Minibinder mutations against a VOC domain-containing protein

The target is a VOC domain-containing protein from Dacrymycetaceae.

Target sequence: MSAEPTFLVYLPVTDVAASVKWYTTAFGFKVNEATYHPSSYAHIYLGGPSAKESRAQLMLRKFPEAQRWEKEGDKVPVYDLMWDVTEKGKGKEVVDEWLAKVKHTGVKVDLQGTGAEDKEWGTRQFELKDPDGHRVTFYTYL

Starting binder sequence: MKLHIEDIGEGPENLDPDDPEDEPVVYVFETQPGFLFIVHGRRRDREAIHKRIFARIRELREEAAQ

Here is the predicted structure of the unmutated complex.
Amino acid sequence: MSAEPTFLVYLPVTDVAASVKWYTTAFGFKVNEATYHPSSYAHIYLGGPSAKESRAQLMLRKFPEAQRWEKEGDKVPVYDLMWDVTEKGKGKEVVDEWLAKVKHTGVKVDLQGTGAEDKEWGTRQFELKDPDGHRVTFYTYL
Amino acid sequence: MKLHIEDIGEGPENLDPDDPEDEPVVYVFETQPGFLFIVHGRRRDREAIHKRIFARIRELREEAAQ
């Protein structure tokens, strides 16, 4: 039996260790310790017992200093990540359960809008910004 | 389960760097079961992109259920 296909997104970050702390604390991401270099690179995952078996995977890579990041023509594109958190046997409340877990961490999260919302396009979702302004959205279907 | 990948076009042109709503954004949708969408757009396009992509995801999920 093969795992569901996954994708691996490169996220440029200004501080890998700080971003790892944010994602692990806020959402319970785990770190692939075999490849972790806190000054330059992390491979983190959520939803499975290993990175390979997880649907949500990120590669956090150290990007140049902030001044280089703001140079004309060198601006790193911002990512907007949508993660399907559907669970068999649950309705849209799975999103509210995730949001409650995130809020209980005590980590300052930059929650966008008023929290979990039903969207006209047929999802229930909540959205956060990570430390570098990348958006992360947890969603399921109505 | 088939992986369905769509990369919807190049990003927009003639972006105004002084307009935060023109910020180029790479939208990535990972869905169950195994659809992946990558869309290059602007920050202001977010709702339109979400609407379009979720309509497409719904179509694919319905096809798979037949």

All structures and binding outcomes here are computational predictions, not measurements.

Trial 1. Following F54Y+R61E, predicted binding falls far below that of the starting design, the initial reference. Helix residue Phe54 originally rests against target Met82, Trp121, Thr123, Tyr139 and Tyr141, and binder Arg61 also meets that last tyrosine. The variant cannot be placed reliably. A hydroxyl may suit this largely nonpolar patch poorly, but the charge reversal could also be responsible.

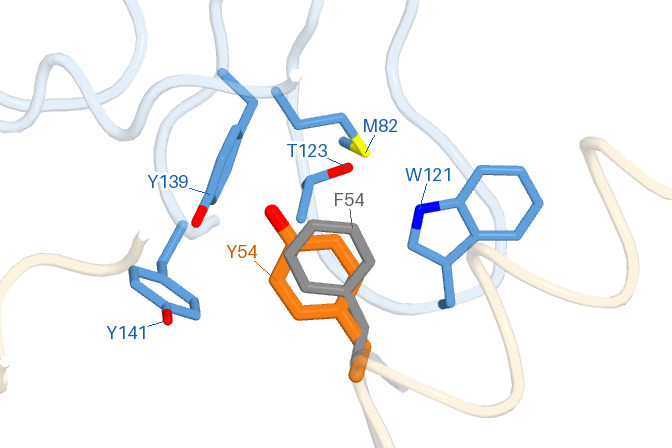
F54Y, with the old side chain gray, the new one orange, and target Met82, Trp121, Thr123, Tyr139 and Tyr141 blue. Throughout, dashed lines are the polar contacts of just the one model drawn; the description keeps to bonds found in a majority of the models.

Trial 2. With F54L+I57F, modelled binding suffers severely. No dependable bound arrangement emerges. Leucine may underfill the space of binder Phe54, or phenylalanine may crowd target Tyr141, which binder Ile57 touches in the reference.

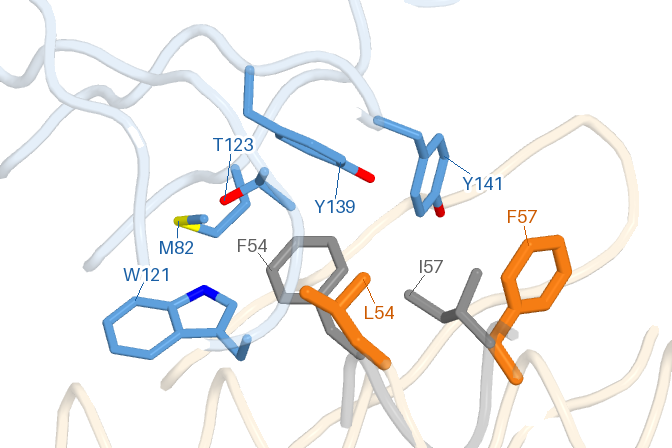
F54L+I57F beside target Met82, Trp121, Thr123, Tyr139 and Tyr141.

Trial 3. If the binder acquires M1F+E30R+R43Y+R58E, the complex is expected to be far less stable. In the reference, binder Glu30 pairs its backbone with target Met82 and Asp84 and lies against target Arg55, where another arginine could be repelled. Binder Arg58, which hydrogen-bonds to the target Trp121 backbone, is also replaced. With no reliable model of the variant, the cause stays open.

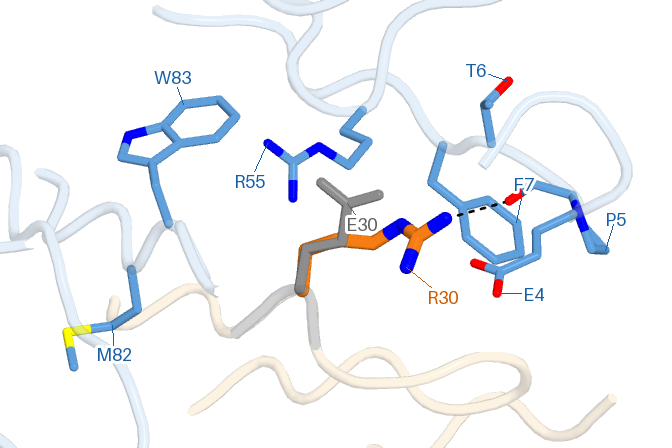
E30R with target residues including Phe7, Arg55, Met82 and Trp83.

Trial 4. Predicted engagement of the target by the E23H+R61W variant wanes. Binder loop position 23 leaves target Lys75 and Val78 for Trp69, possibly giving up an attraction to the lysine. Trp61 keeps the arginine's contact with target Tyr141, while binder Gln32 loses its hydrogen bond to the target Thr86 backbone.

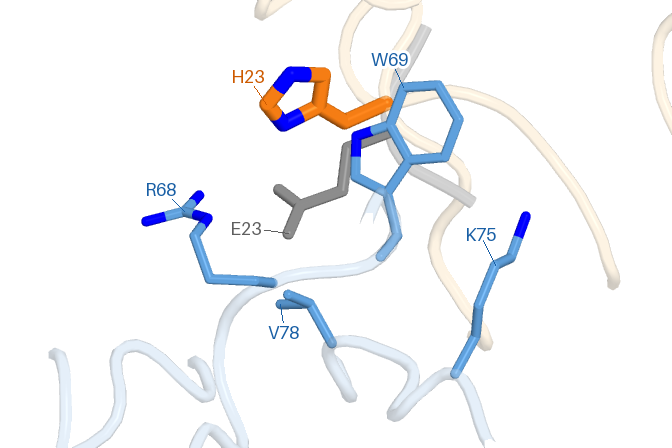
E23H near target Arg68, Trp69, Lys75 and Val78.

Trial 5. After V28A+Q32R, computed binding is reduced. Val28, on the binder's second strand, normally fits against target Phe7 and Leu81, and Gln32 hydrogen-bonds to target Asp84 and Thr86. The variant's placement is uncertain, so lost nonpolar packing and repulsion from target Arg55 are only possible explanations.

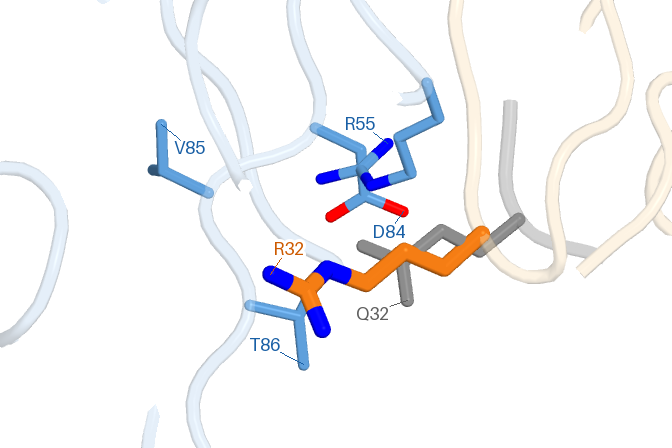
Q32R near target Arg55, Asp84, Val85 and Thr86.

Trial 6. As for L36Y, predicted binding is essentially unaffected. On the binder's third strand, tyrosine retains leucine's contact with target Phe7 and adds a hydrogen bond to its backbone. Binder Gln32 loses its bond to target Thr86, perhaps offsetting that gain. The starting design remains the reference.

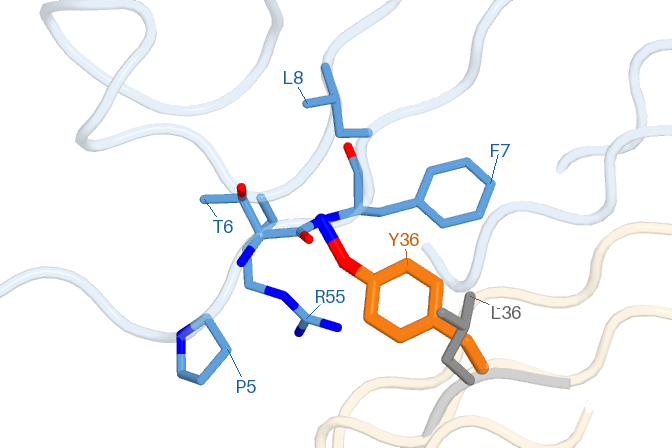
L36Y with target Pro5, Thr6, Phe7, Leu8 and Arg55.

Trial 7. Assuming the binder takes on T31D, the complex is predicted to be less stable. Thr31 only grazes the target, whereas Asp31 hydrogen-bonds to target Tyr141 and, through its backbone, Arg55. However, binder Glu30 loses its backbone pairing with target Met82 and Asp84, and binder Leu3 leaves target Pro5. The strand pairing appears to be worth more than the new bonds.

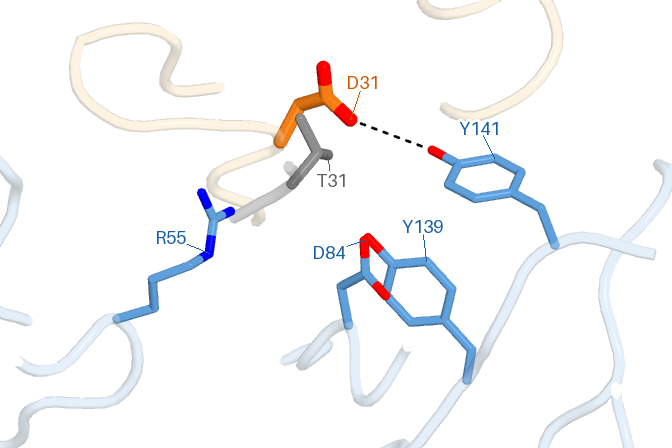
T31D among target Arg55, Asp84, Tyr139 and Tyr141.

Trial 8. Modelled engagement by the Q32F+L36S+R58K+R61A variant weakens. Phe32 keeps a backbone hydrogen bond to target Asp84, but its ring cannot reproduce glutamine's side-chain bonds. Ser36 still touches target Phe7, while Lys58 and Ala61 let go of target Trp121 and Tyr141. Any of these losses could contribute.

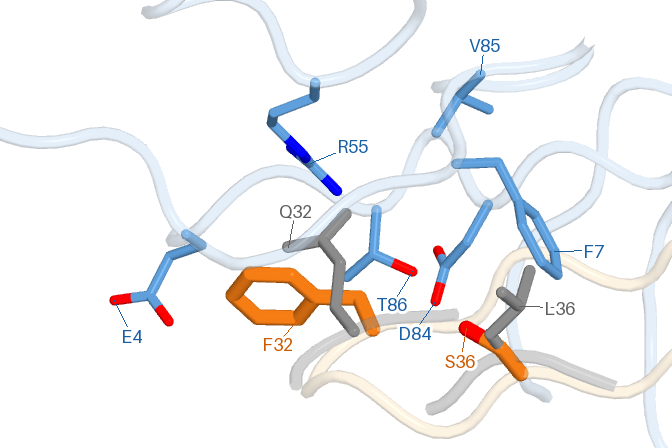
Q32F+L36S with target residues including Phe7, Arg55, Asp84 and Thr86.

Trial 9. Following P33E, predicted binding is enhanced, and this variant becomes the reference. Loop residue Pro33 only brushes target Glu4, and Glu33 sits near the like charge of target Asp84, which does not explain a gain. The benefit may be indirect: the binder Thr31 backbone now bonds to target Arg55, and binder Arg43 forms a salt bridge with target Asp80 and leans on target Arg135.

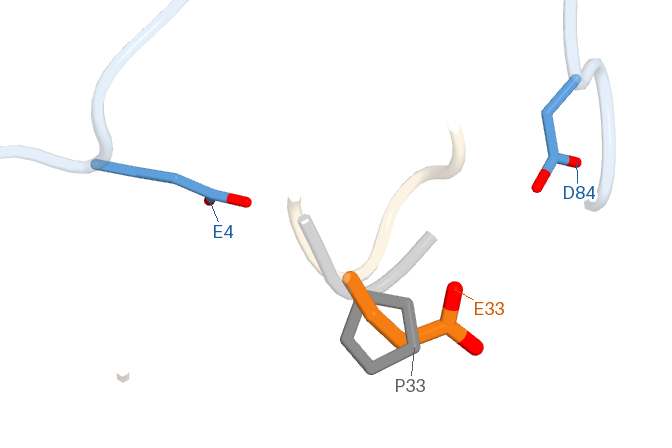
P33E with target Glu4 and Asp84.

Trial 10. With L3I+R58E, computed binding suffers. Binder position 3 shifts from target Pro5 to Phe7. Glu58 cannot donate arginine's hydrogen bond to the target Trp121 backbone, and binder Ile57 parts from target Tyr141. New contacts from binder Val25 and Arg61 apparently do not compensate.

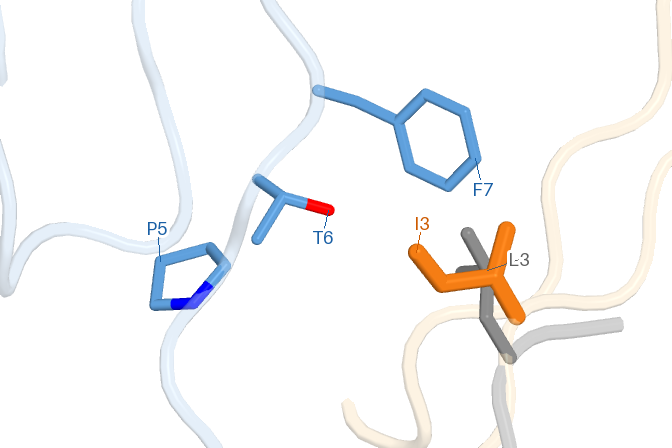
L3I beside target Pro5, Thr6 and Phe7.

Trial 11. Once the binder acquires L36Y+F37I, the complex is expected to be more stable, and both mutations join the reference. Tyr36 stays against target Phe7, and position 37 has no lasting target contact before or after. Binder Leu3 gains target Thr6, and binder Glu30 gains packing with target Arg55 and Trp83. Since L36Y alone is neutral in trial 6, Ile37 may help by adjusting the binder's sheet, though Glu33 is now present too.

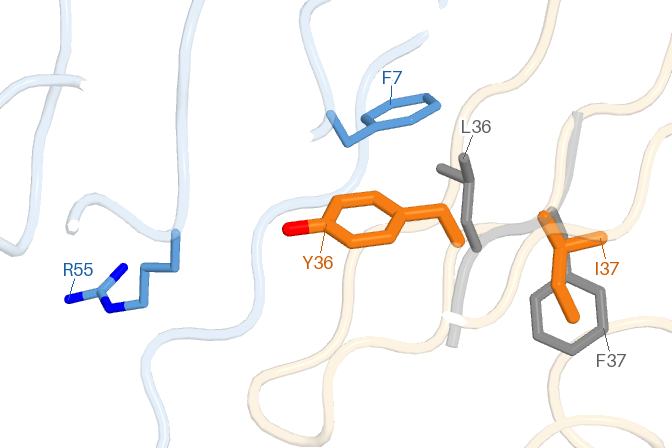
L36Y+F37I with target Phe7 and Arg55.

Trial 12. Predicted engagement by the E23A+I38V+R43M+R58M variant declines. The shorter Ala23 loses target Val78, and Val38 scarcely reaches target Phe7. Met43 removes a positive charge near target Lys129 and Arg135, but Met58 trades the bond to target Trp121 for contact with Tyr141. The losses seem to outweigh new hydrogen bonds to target Val78 and Asp80.

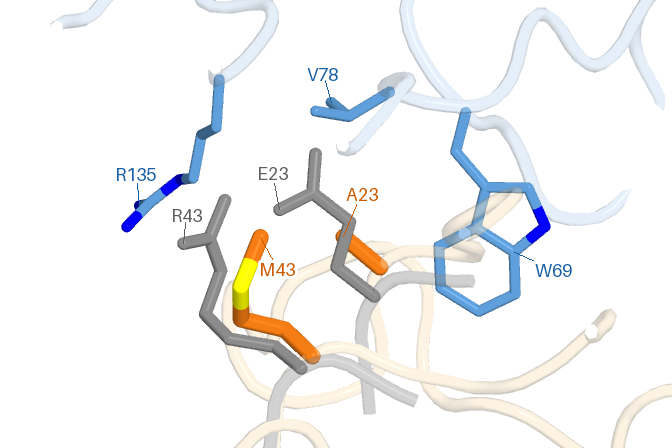
R43M+E23A with target Trp69, Val78 and Arg135.

Trial 13. Following D7V+G9V+P12L+E30I, modelled binding is enhanced, and all four mutations enter the reference. Of these positions, only 30 steadily contacts the target. Isoleucine preserves the backbone pairing with target Met82 and Asp84 and the contact with Trp83, while binder Met1 and the Gln32 backbone gain contacts with target Arg55. A nonpolar, strand-favoring residue plausibly suits this site, but the other three mutations may contribute through the fold.

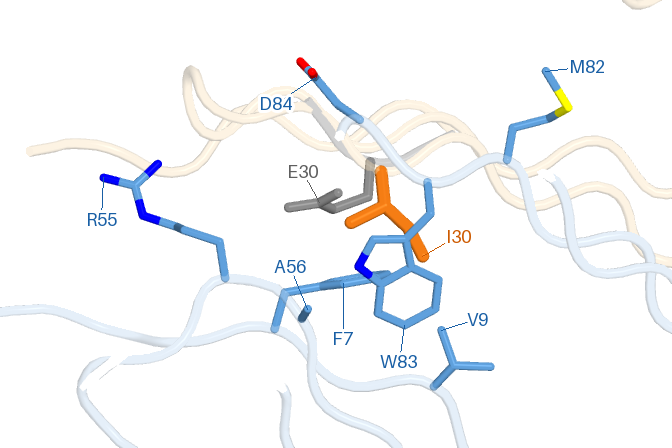
E30I among target residues including Phe7, Arg55, Met82, Trp83 and Asp84.

Trial 14. In the case of I30A+Q32P+E33D+Y36L, predicted binding suffers greatly. Ala30 touches target Phe7 but no longer pairs with target Met82 and Asp84. Pro32, lacking both a backbone NH and a polar side chain, makes none of glutamine's hydrogen bonds. Asp33 has no lasting contact, and Leu36 still meets target Phe7. Fraying at this end of the paired strand is a likely cause.

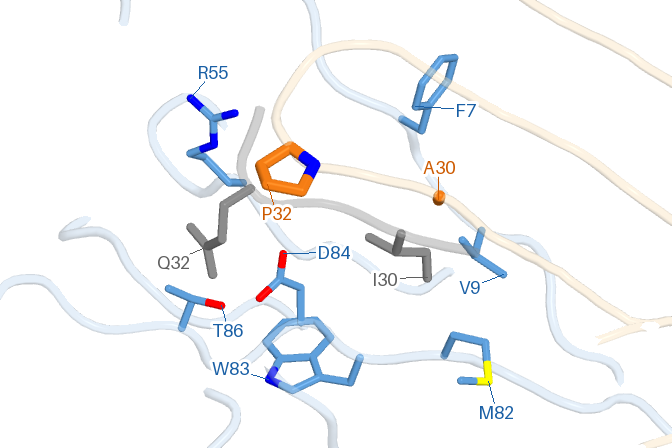
I30A+Q32P with target residues including Phe7, Arg55, Met82 and Asp84.

Trial 15. If the binder takes on E23Y, the computed complex is less stable. Glu23 rests against target Val78, whereas tyrosine merely skims target Trp69 and Lys71. Binder Val25 also loses target Val78, and binder Met1 loses target Arg55. As with histidine and alanine here, leaving the target valine may be the cost.

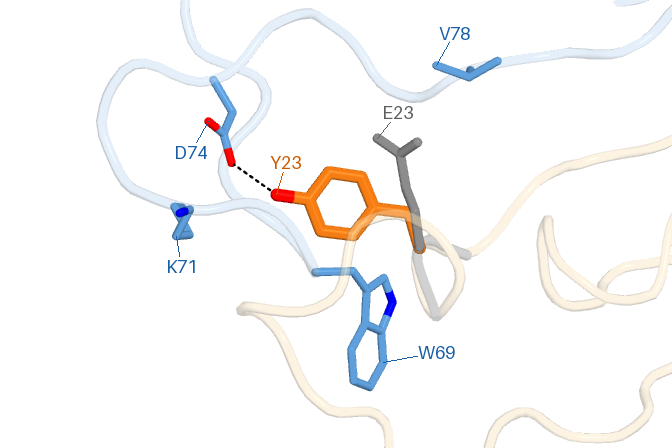
E23Y near target Trp69, Lys71, Asp74 and Val78.

Trial 16. Engagement by the I5D variant is predicted to wane. Either residue on the binder's first strand hardly reaches target Phe7, yet binder Met1, Leu3 and Ile38 lose target Arg55, Thr6 and Phe7, respectively. A charged residue poorly suited to strands may unsettle the structure supporting these contacts.

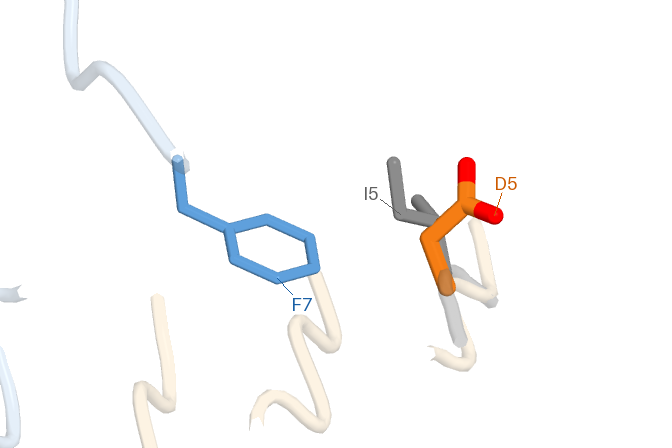
I5D beside target Phe7.

Trial 17. After L3Y+Y36L+R46Y+F54M, predicted binding is reduced. On the helix, Tyr46 lies against target Trp121 and Arg135 but forfeits arginine's salt bridges with target Asp80 and Glu127, and Met54 misses target Met82. Tyr3 and Leu36 touch target Phe7, while binder Val28 and Ile38 withdraw from it. No single mutation can be blamed.

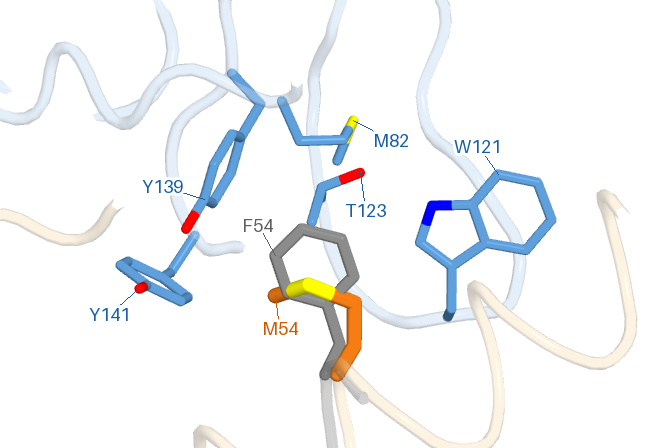
F54M with target Met82, Trp121, Thr123, Tyr139 and Tyr141.

The best design is the reference from trial 13. It carries D7V+G9V+P12L+E30I+P33E+L36Y+F37I, has a confidently modelled interface and is predicted to bind far better than the start.

Final sequence: MKLHIEVIVEGLENLDPDDPEDEPVVYVFITQEGFYIIVHGRRRDREAIHKRIFARIRELREEAAQ

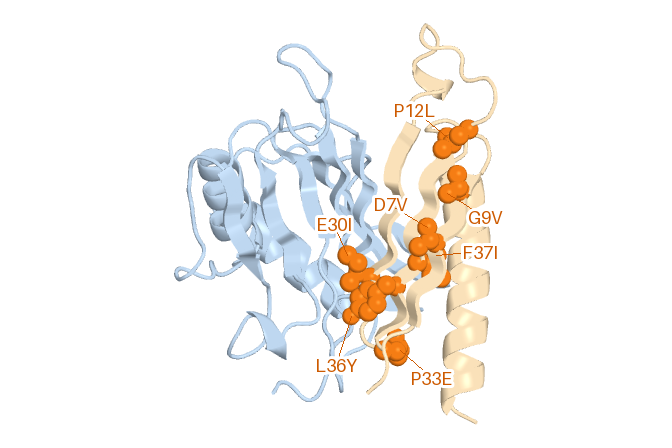
The final complex, with the target pale blue, the binder pale orange and side chains that differ from the start as orange spheres.

The predictions favor a binder strand whose positions 26, 28 and 30 pair backbone to backbone along target Val78 to Asp84, with branched nonpolar side chains such as valine and isoleucine. At its ends they favor binder Glu23 against target Val78, and a hydrogen-bonding Gln32 followed by Glu33. Target Phe7 is best covered by nonpolar or aromatic residues at binder positions 28, 36 and 38, with Ile5 and perhaps Ile37 as indirect support.

On the binder helix, the favored design keeps Phe54 in the patch around target Met82 and Trp121, Arg46 at target Asp80 and Glu127, Arg58 at the target Trp121 backbone, and Ile57 and Arg61 against target Tyr141, although this evidence comes from combined mutations. The models argue against aspartate at binder positions 5 and 31, tyrosine at 23, and combinations that shrink the nonpolar contacts or disrupt the strand pairing.